The surface covered by this binder was made mainly of two loops of a DUF3888 domain-containing protein from Solitalea canadensis. One presented an arginine, a tryptophan and exposed backbone; the other, polar residues and a proline.

Target sequence: MKSRKYGFILVVILIFCLNYKDCFSQTMDSVRVYAVHMNILYRWSLTKALIPGAVEPIVLTDSNRLNKLYSSIIDSVRTGKGKKIKSNYPFDLRLYFEFFENGMVTKEIGFTAQNEMFVNRCLYPYDKQKLKCLDEYIPDLTVTLGVK

Starting minibinder, 94 residues: QVEVIDDPREVFRVLRAAAERLAEAAARDAEAAAEVVRVRVSEETLARVRRLVDERGLDLEGRAIPDDDDDDDDDGRITIQFELRPSAGEPPAQ

Here is the predicted structure of the unmutated complex.
């Protein structure tokens, strides 16, 4: 009698521990994507605060795909070493990602009209043609950006 | 030195003063140059200025400009440049 309950309790704890790690390995629950044509001249520089006024965001909520999206940008689009930038960097954005975790932005990726890429506070070289790999996640993204 | 401004109304006061200088120069000389104004603002203040420009229907453009100072101070503010041009086709005052 007593040993049956021990066996059941132990199995439940083990199953919970195994699944608990999986739940905490997911870091992103949504992303907002702001995309405009890379070559359009705007009357105002599209800083982080201004780009939401230029275009409606695309919102993605499939958390399983968001980690793959982030990894595709970091591992495939970025081509070299980063350089730290100041928080007052004068961005002029054309493609901007806000990755959310529990209602808060935890990761940012942006692409400027000057062919710059940033990840959080670091500036990187990137391959514009590799943006095509993101069309799997965001339909017609490279058409919107005007990238062939 | 670029003026740091935290209040959108102060941005418009600076722009109005520049517009008045431009109007006076244009009244004296049909070839008056454009006026350039630089202000240092937070992203929040910039967004408030942009909304007011849109609400009032003002014809104003703003460019974010890199700092040309080697100072390591990082105050989180951005330098915005405005350019005020004489109105096309407006005759000079006689």
């Amino acid at each position: 009698m007593k040993s049956r309950k021990y066996g059941f309790i132990l199995v439940v704890i083990l199953i919970f521990c195994l699944n608990y790690k999986d739940c905490f390995s997911q870091t992103m629950d949504s992303v907002r994507v702001y995309a405009v044509h890379m070559n359009i001249l705007y009357r105002w520089s599209l800083t982080k605060a201004l780009i939401p006024g230029a275009v409606e965001p695309i919102v993605l909520t499939d958390s399983n795909r968001l980690n793959k999206l982030y990894s595709s940008i970091i591992d495939s689009v970025r081509t070299g070493k980063g350089k730290k930038i100041k928080s007052n960097y004068p961005f002029d954005l054309r493609l901007y990602f806000e990755f959310f975790e529990n209602g808060m932005v935890t990761k940012e990726i942006g692409f400027t009209a000057q062919n710059e890429m940033f990840v959080n506070r670091c500036l990187y070289p990137y391959d514009k043609q590799k943006l095509k790999c993101l069309d799997e996640y965001i339909p017609d993204l490279t058409v919107t950006l005007g990238v062939k | 030195q670029v003026e740091v401004i935290d209040d959108p109304r102060e941005v418009f006061r600076v722009l109005r003063a520049a517009a008045e200088r431009l109007a006076e120069a244009a009244a004296r000389d049909a070839e008056a140059a454009a006026e350039v104004v630089r202000v240092r603002v937070s992203e929040e203040t910039l967004a408030r200025v942009r909304r007011l420009v849109d609400e009032r229907g003002l014809d104003l453009e703003g460019r974010a400009i890199p700092d040309d100072d080697d100072d390591d101070d990082d105050d989180g503010r951005i330098t915005i440049q405005f350019e005020l041009r004489p109105s096309a086709g407006e005759p000079p005052a006689q």

Target residues are labelled as such below; all others belong to the binder. Helix 2 lay against target W44, T47, A49 and L50, strand 2 paired with the backbone of target R43 and S45, and an aspartate-rich loop reached target K86 to N88. All structures and outcomes were computed, and binding was never measured. Each mutant was made from the running best, initially the starting design, and compared with it.

## Mutant 1

R50Y/L60M/E61D/R63Q was predicted to be tolerated. Y50 and M60 preserved the packing against target W44, and D61 kept the salt bridge to target R43. Q63 added hydrogen bonds to target Y42, R43 and S45, but with no net gain, the mutations were not kept.

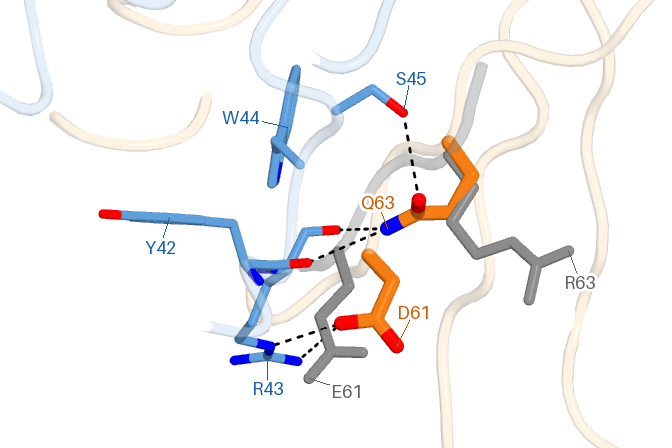
R63Q and E61D near target Y42 to S45, with old side chains gray, new ones orange and target residues blue. Dashes in these pictures mark polar contacts in a single prediction; only those that persist from model to model count as bonds in the text.

## Mutant 2

E43Q/V49D/A64P/F82H ranked far lower, and no reliable complex emerged. Proline lacks the amide hydrogen that A64 may have donated to target S45, while V49D put a charge near target W44. Either could have contributed.

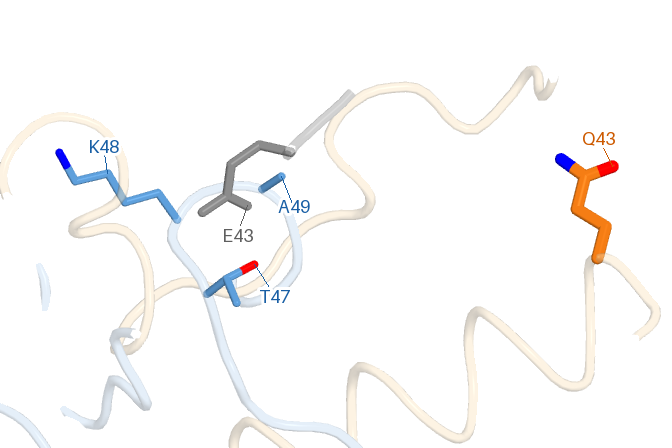
E43Q on the earlier pose, beside target T47, K48 and A49.

## Mutant 3

A47M/D74G/R77W left the ranking essentially unchanged and was set aside. G74 lost the salt bridge to target R121 but made a backbone hydrogen bond to target S87, suggesting that this loop aspartate was dispensable. M47 and W77 only grazed the target.

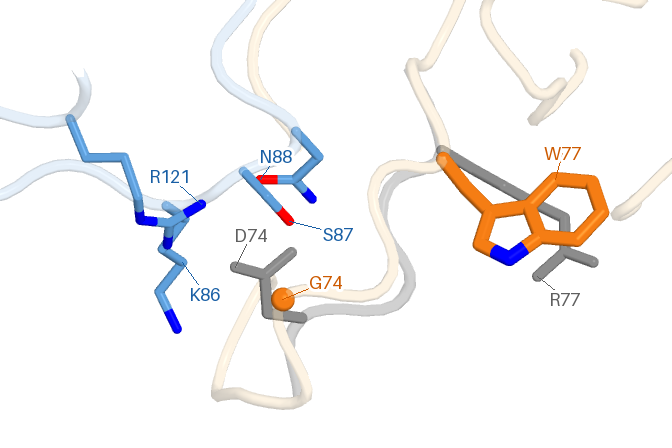
D74G and R77W near target K86, S87, N88 and R121.

## Mutant 4

A47I/A64T/D74S/I78W was predicted to destabilize the complex greatly. I47 gained packing on target A49, and T64 on target S45, but S74 gave up the aspartate's contacts. Elsewhere, E43 lost its hydrogen bonds and L46 left target T47, so the added bulk may have displaced helix 2.

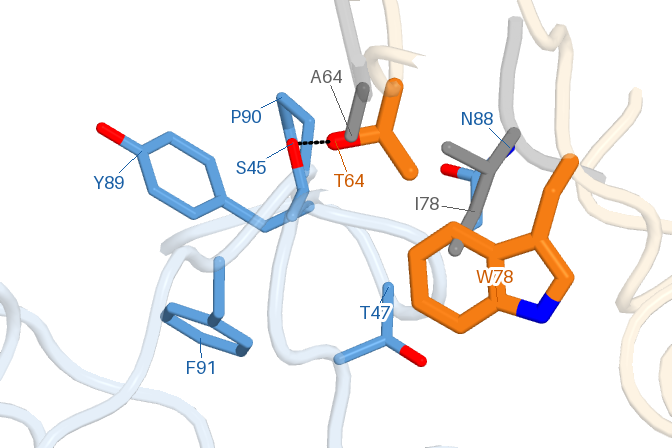
A64T and I78W among target S45, T47, N88 and P90.

## Mutant 5

E43L/L60K/E61Q/F82L ranked much lower and could not be placed with confidence. The mutations removed the charge paired with target R43 and altered hydrophobic neighbours of target W44, where lysine was probably a poor substitute for L60.

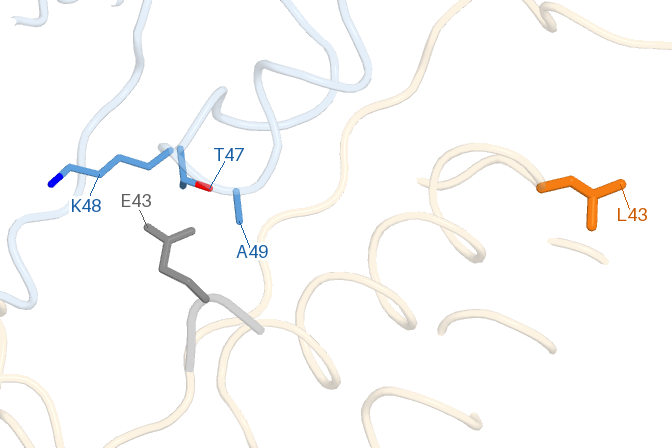
E43L overlaid on the earlier pose, near target T47 to A49.

## Mutant 6

E43Y/D75Y/F82Y was predicted to be severely damaging, leaving the binding mode uncertain. F82, in strand 3, had rested against target W44, where an added hydroxyl might fit badly, although its effect was not isolated.

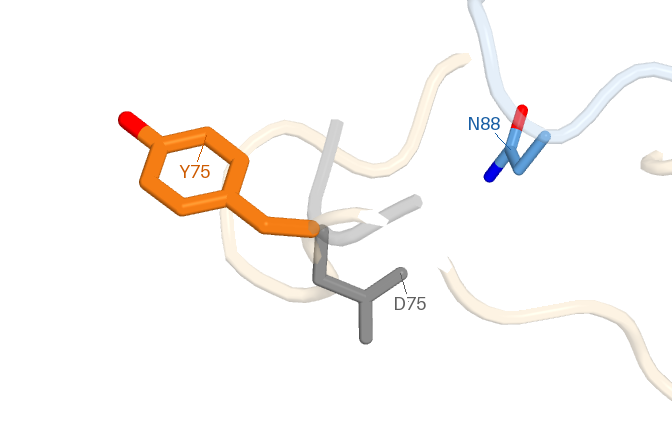
D75Y on the earlier pose, beside target N88.

## Mutant 7

E43N/R50H/G62A ranked about level with the running best and was not retained. A62 added packing against target W44, and H50 kept the arginine's contacts. N43 lacked the glutamate's hydrogen bonds, while L60 lost its backbone bond to target W44 and D74 its salt bridge. Gains and losses may have cancelled.

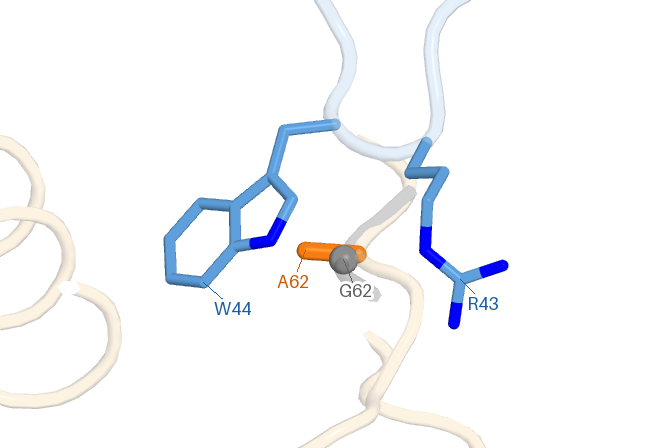
G62A beside target R43 and W44.

## Mutant 8

G62A/D72W/D75H/G76N ranked higher and became the running best. The A62 methyl group again met target W44 without disturbing strand pairing, this time with E43 intact. Alanine also suits a strand better than glycine, making it a plausible contributor. However, the loop changed too: the H75 backbone bonded to target S87, while D67, D71 and D74 lost hydrogen bonds. W72 and N76 made no lasting contact.

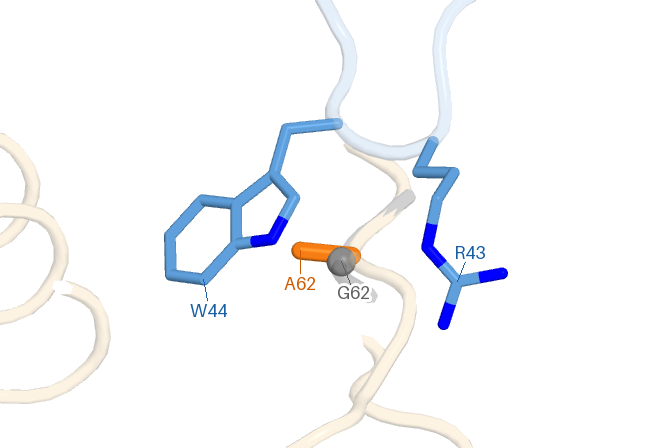
G62A with target R43 and W44.

## Mutant 9

With E43R/E61L/A62V, the design ranked far lower and had no dependable pose. L61 could not form a salt bridge with target R43, and branched V62 may have crowded target W44.

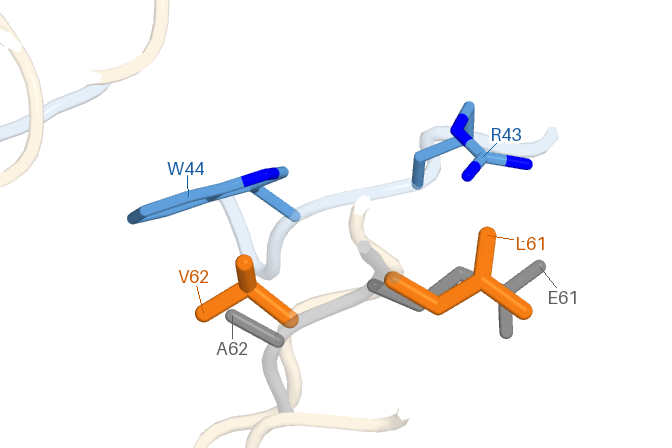
A62V and E61L on the earlier pose, near target R43 and W44.

## Mutant 10

E43Y/I65L/D67Q was predicted to destabilize the complex. Y43 still touched target A49 but lost the hydrogen bonds to target T47 and the adjacent backbone, a likely cost. L65 and Q67 remained peripheral. W72 gained packing on target K86, while H75 and I78 lost contacts.

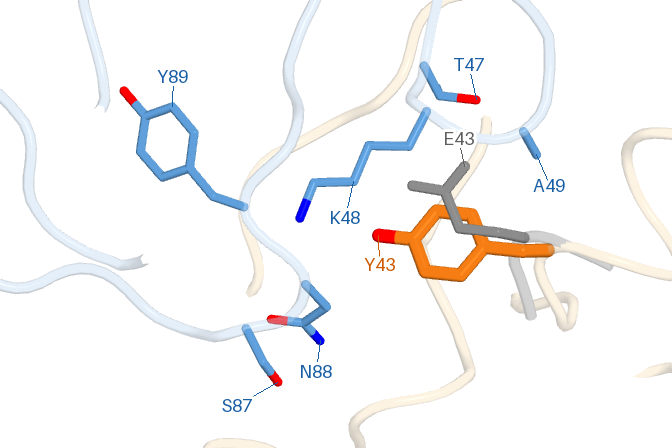
E43Y near target T47 to A49 and S87 to Y89.

## Mutant 11

A62S/R63S/A64K ranked far below the running best, with no credible placement. Serine brought a hydroxyl beside target W44, and lysine a long, charged chain beside target P90; either may have upset the pairing of strand 2.

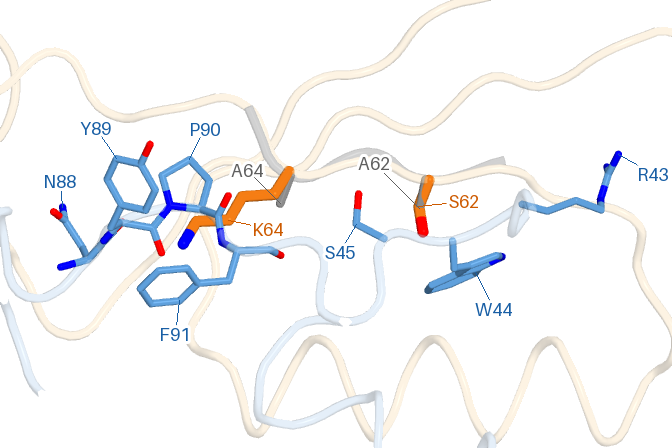
A62S and A64K on the earlier pose, near target W44, S45 and P90.

## Mutant 12

E43A/R63I/D70E was predicted to be highly damaging. Alanine could not reproduce the side-chain hydrogen bonds of E43, but mutant 7 had tolerated their loss. With no trustworthy structure, the size of the drop remained unexplained.

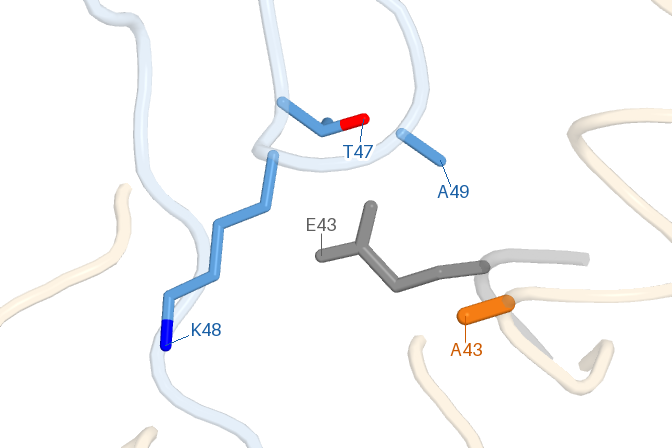
E43A on the earlier pose, with target T47 to A49.

## Mutant 13

R50K/D59E/A64D/D70Y ranked much lower, and its pose was unresolved. D64 placed a charge where alanine had packed against target P90, probably a poor match, and Y70 could not keep the salt bridge to target K86.

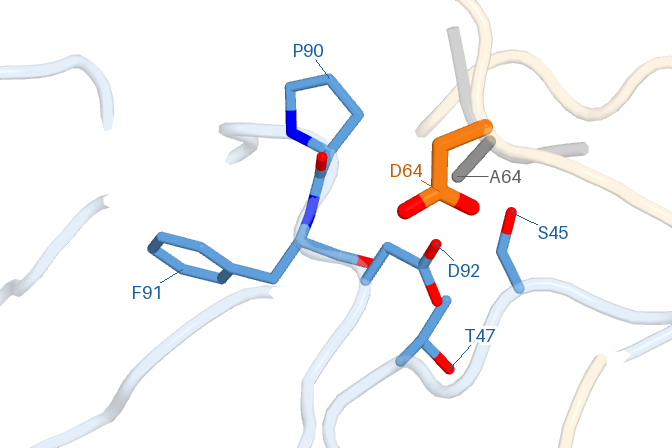
A64D on the earlier pose, near target S45, P90 and D92.

## Mutant 14

For A47L/A62L/D74V, strong destabilization was predicted. L62 kept the strand pairing and touched target W44, but L46 lost its own packing on that ring, suggesting competition for limited space. In the loop, V74 made no stable contact and H75 lost its bond to target S87.

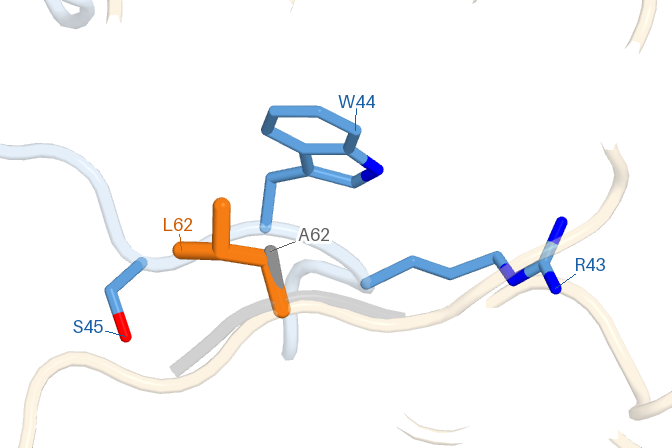
A62L beside target R43, W44 and S45.

## Mutant 15

E43L/L60V/A62W ranked far lower, yielding no convincing complex. Tryptophan probably overfilled the space beside target W44, although the loss of the E43 carboxylate and the shortening of L60 may also have mattered.

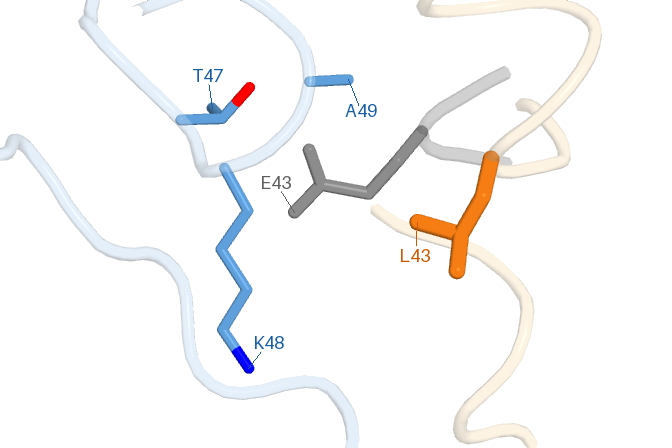
E43L on the earlier pose, beside target T47 to A49.

## Mutant 16

A47V/E61D/I65V was predicted to be advantageous and became the running best. V47 packed against target A49, which alanine had scarcely reached. D61 kept the salt bridge to target R43, V65 stayed marginal, and L60 lost its backbone bond to target W44. The new packing may have helped, but I47 had made the same contact in a much poorer mutant, so credit belongs to the combination.

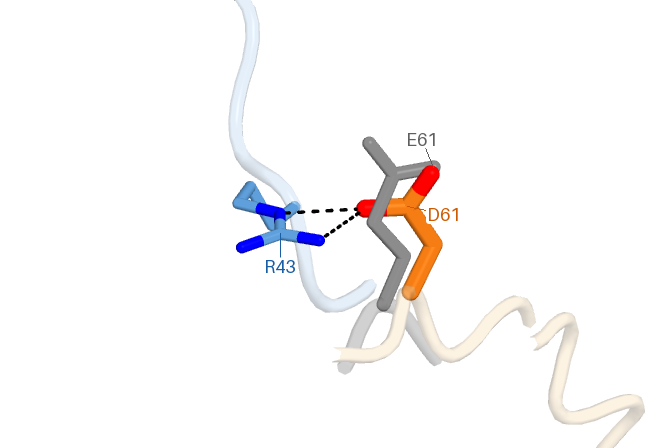
E61D beside target R43.

## Mutant 17

E43W/L46W/D59K was predicted to be very damaging, and no pose was well supported. K59 put a positive charge where aspartate had paired with target R43, and the tryptophans may have been too large for this face of helix 2.

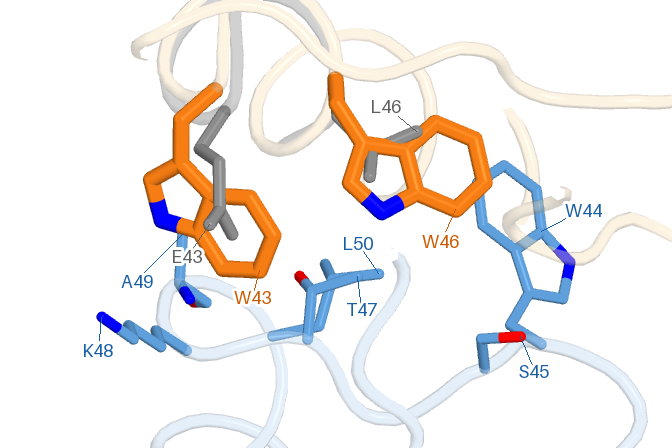
E43W and L46W on the earlier pose, near target W44, T47, A49 and L50.

## Mutant 18

R50L/R63D/R77H ranked much lower, without a reliable pose. Leucine may not have spanned target W44 and L50 as arginine, tyrosine and histidine had. R63 and R77 had only brushed the target, so their contacts offered little explanation.

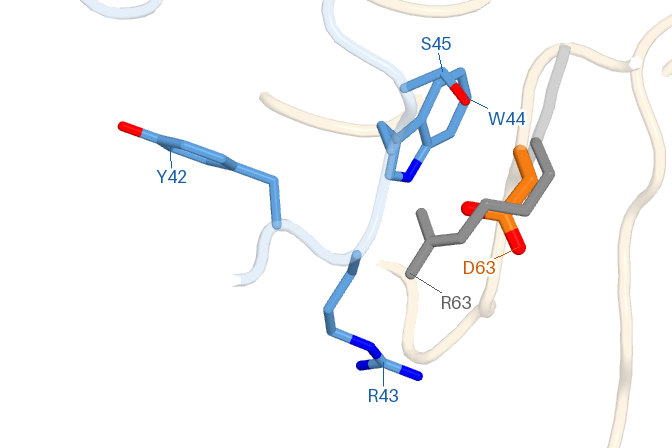
R63D on the earlier pose, near target Y42 to S45.

## The resulting design

The overall best was mutant 16, which carried A47V/E61D/G62A/I65V/D72W/D75H/G76N. It ranked far higher than the starting design, and its interface was predicted with confidence.

Final sequence: QVEVIDDPREVFRVLRAAAERLAEAAARDAEAAAEVVRVRVSEETLVRVRRLVDERGLDLDARAVPDDDDDWDDHNRITIQFELRPSAGEPPAQ

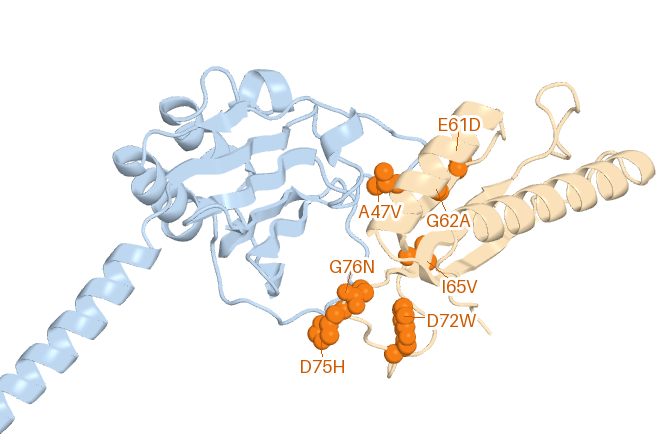
The final complex, with the target pale blue, the binder pale orange and side chains that differ from the start as orange spheres.

The predictions favored a binder that surrounds target W44 with nonpolar surface from L46, V53, L60, A62 and F82, helped by R50. Methionine was tolerated at position 60, as were tyrosine and histidine at 50. Along strand 2, they favored backbone pairing with target R43 and S45, alanine at 62 and 64, and acidic residues at 61 and nearby 59 facing target R43. On helix 2, the preferred combination had glutamate at 43, hydrogen bonded to target T47 and A49, and valine at 47. The loop at positions 72 to 77 accepted varied side chains.

The predictions argued against anything larger than alanine at 62 or 64, against replacing F82, and against removing the negative charges near target R43. Each caution rests on mutants with several simultaneous changes, so none establishes the cost of a single mutation.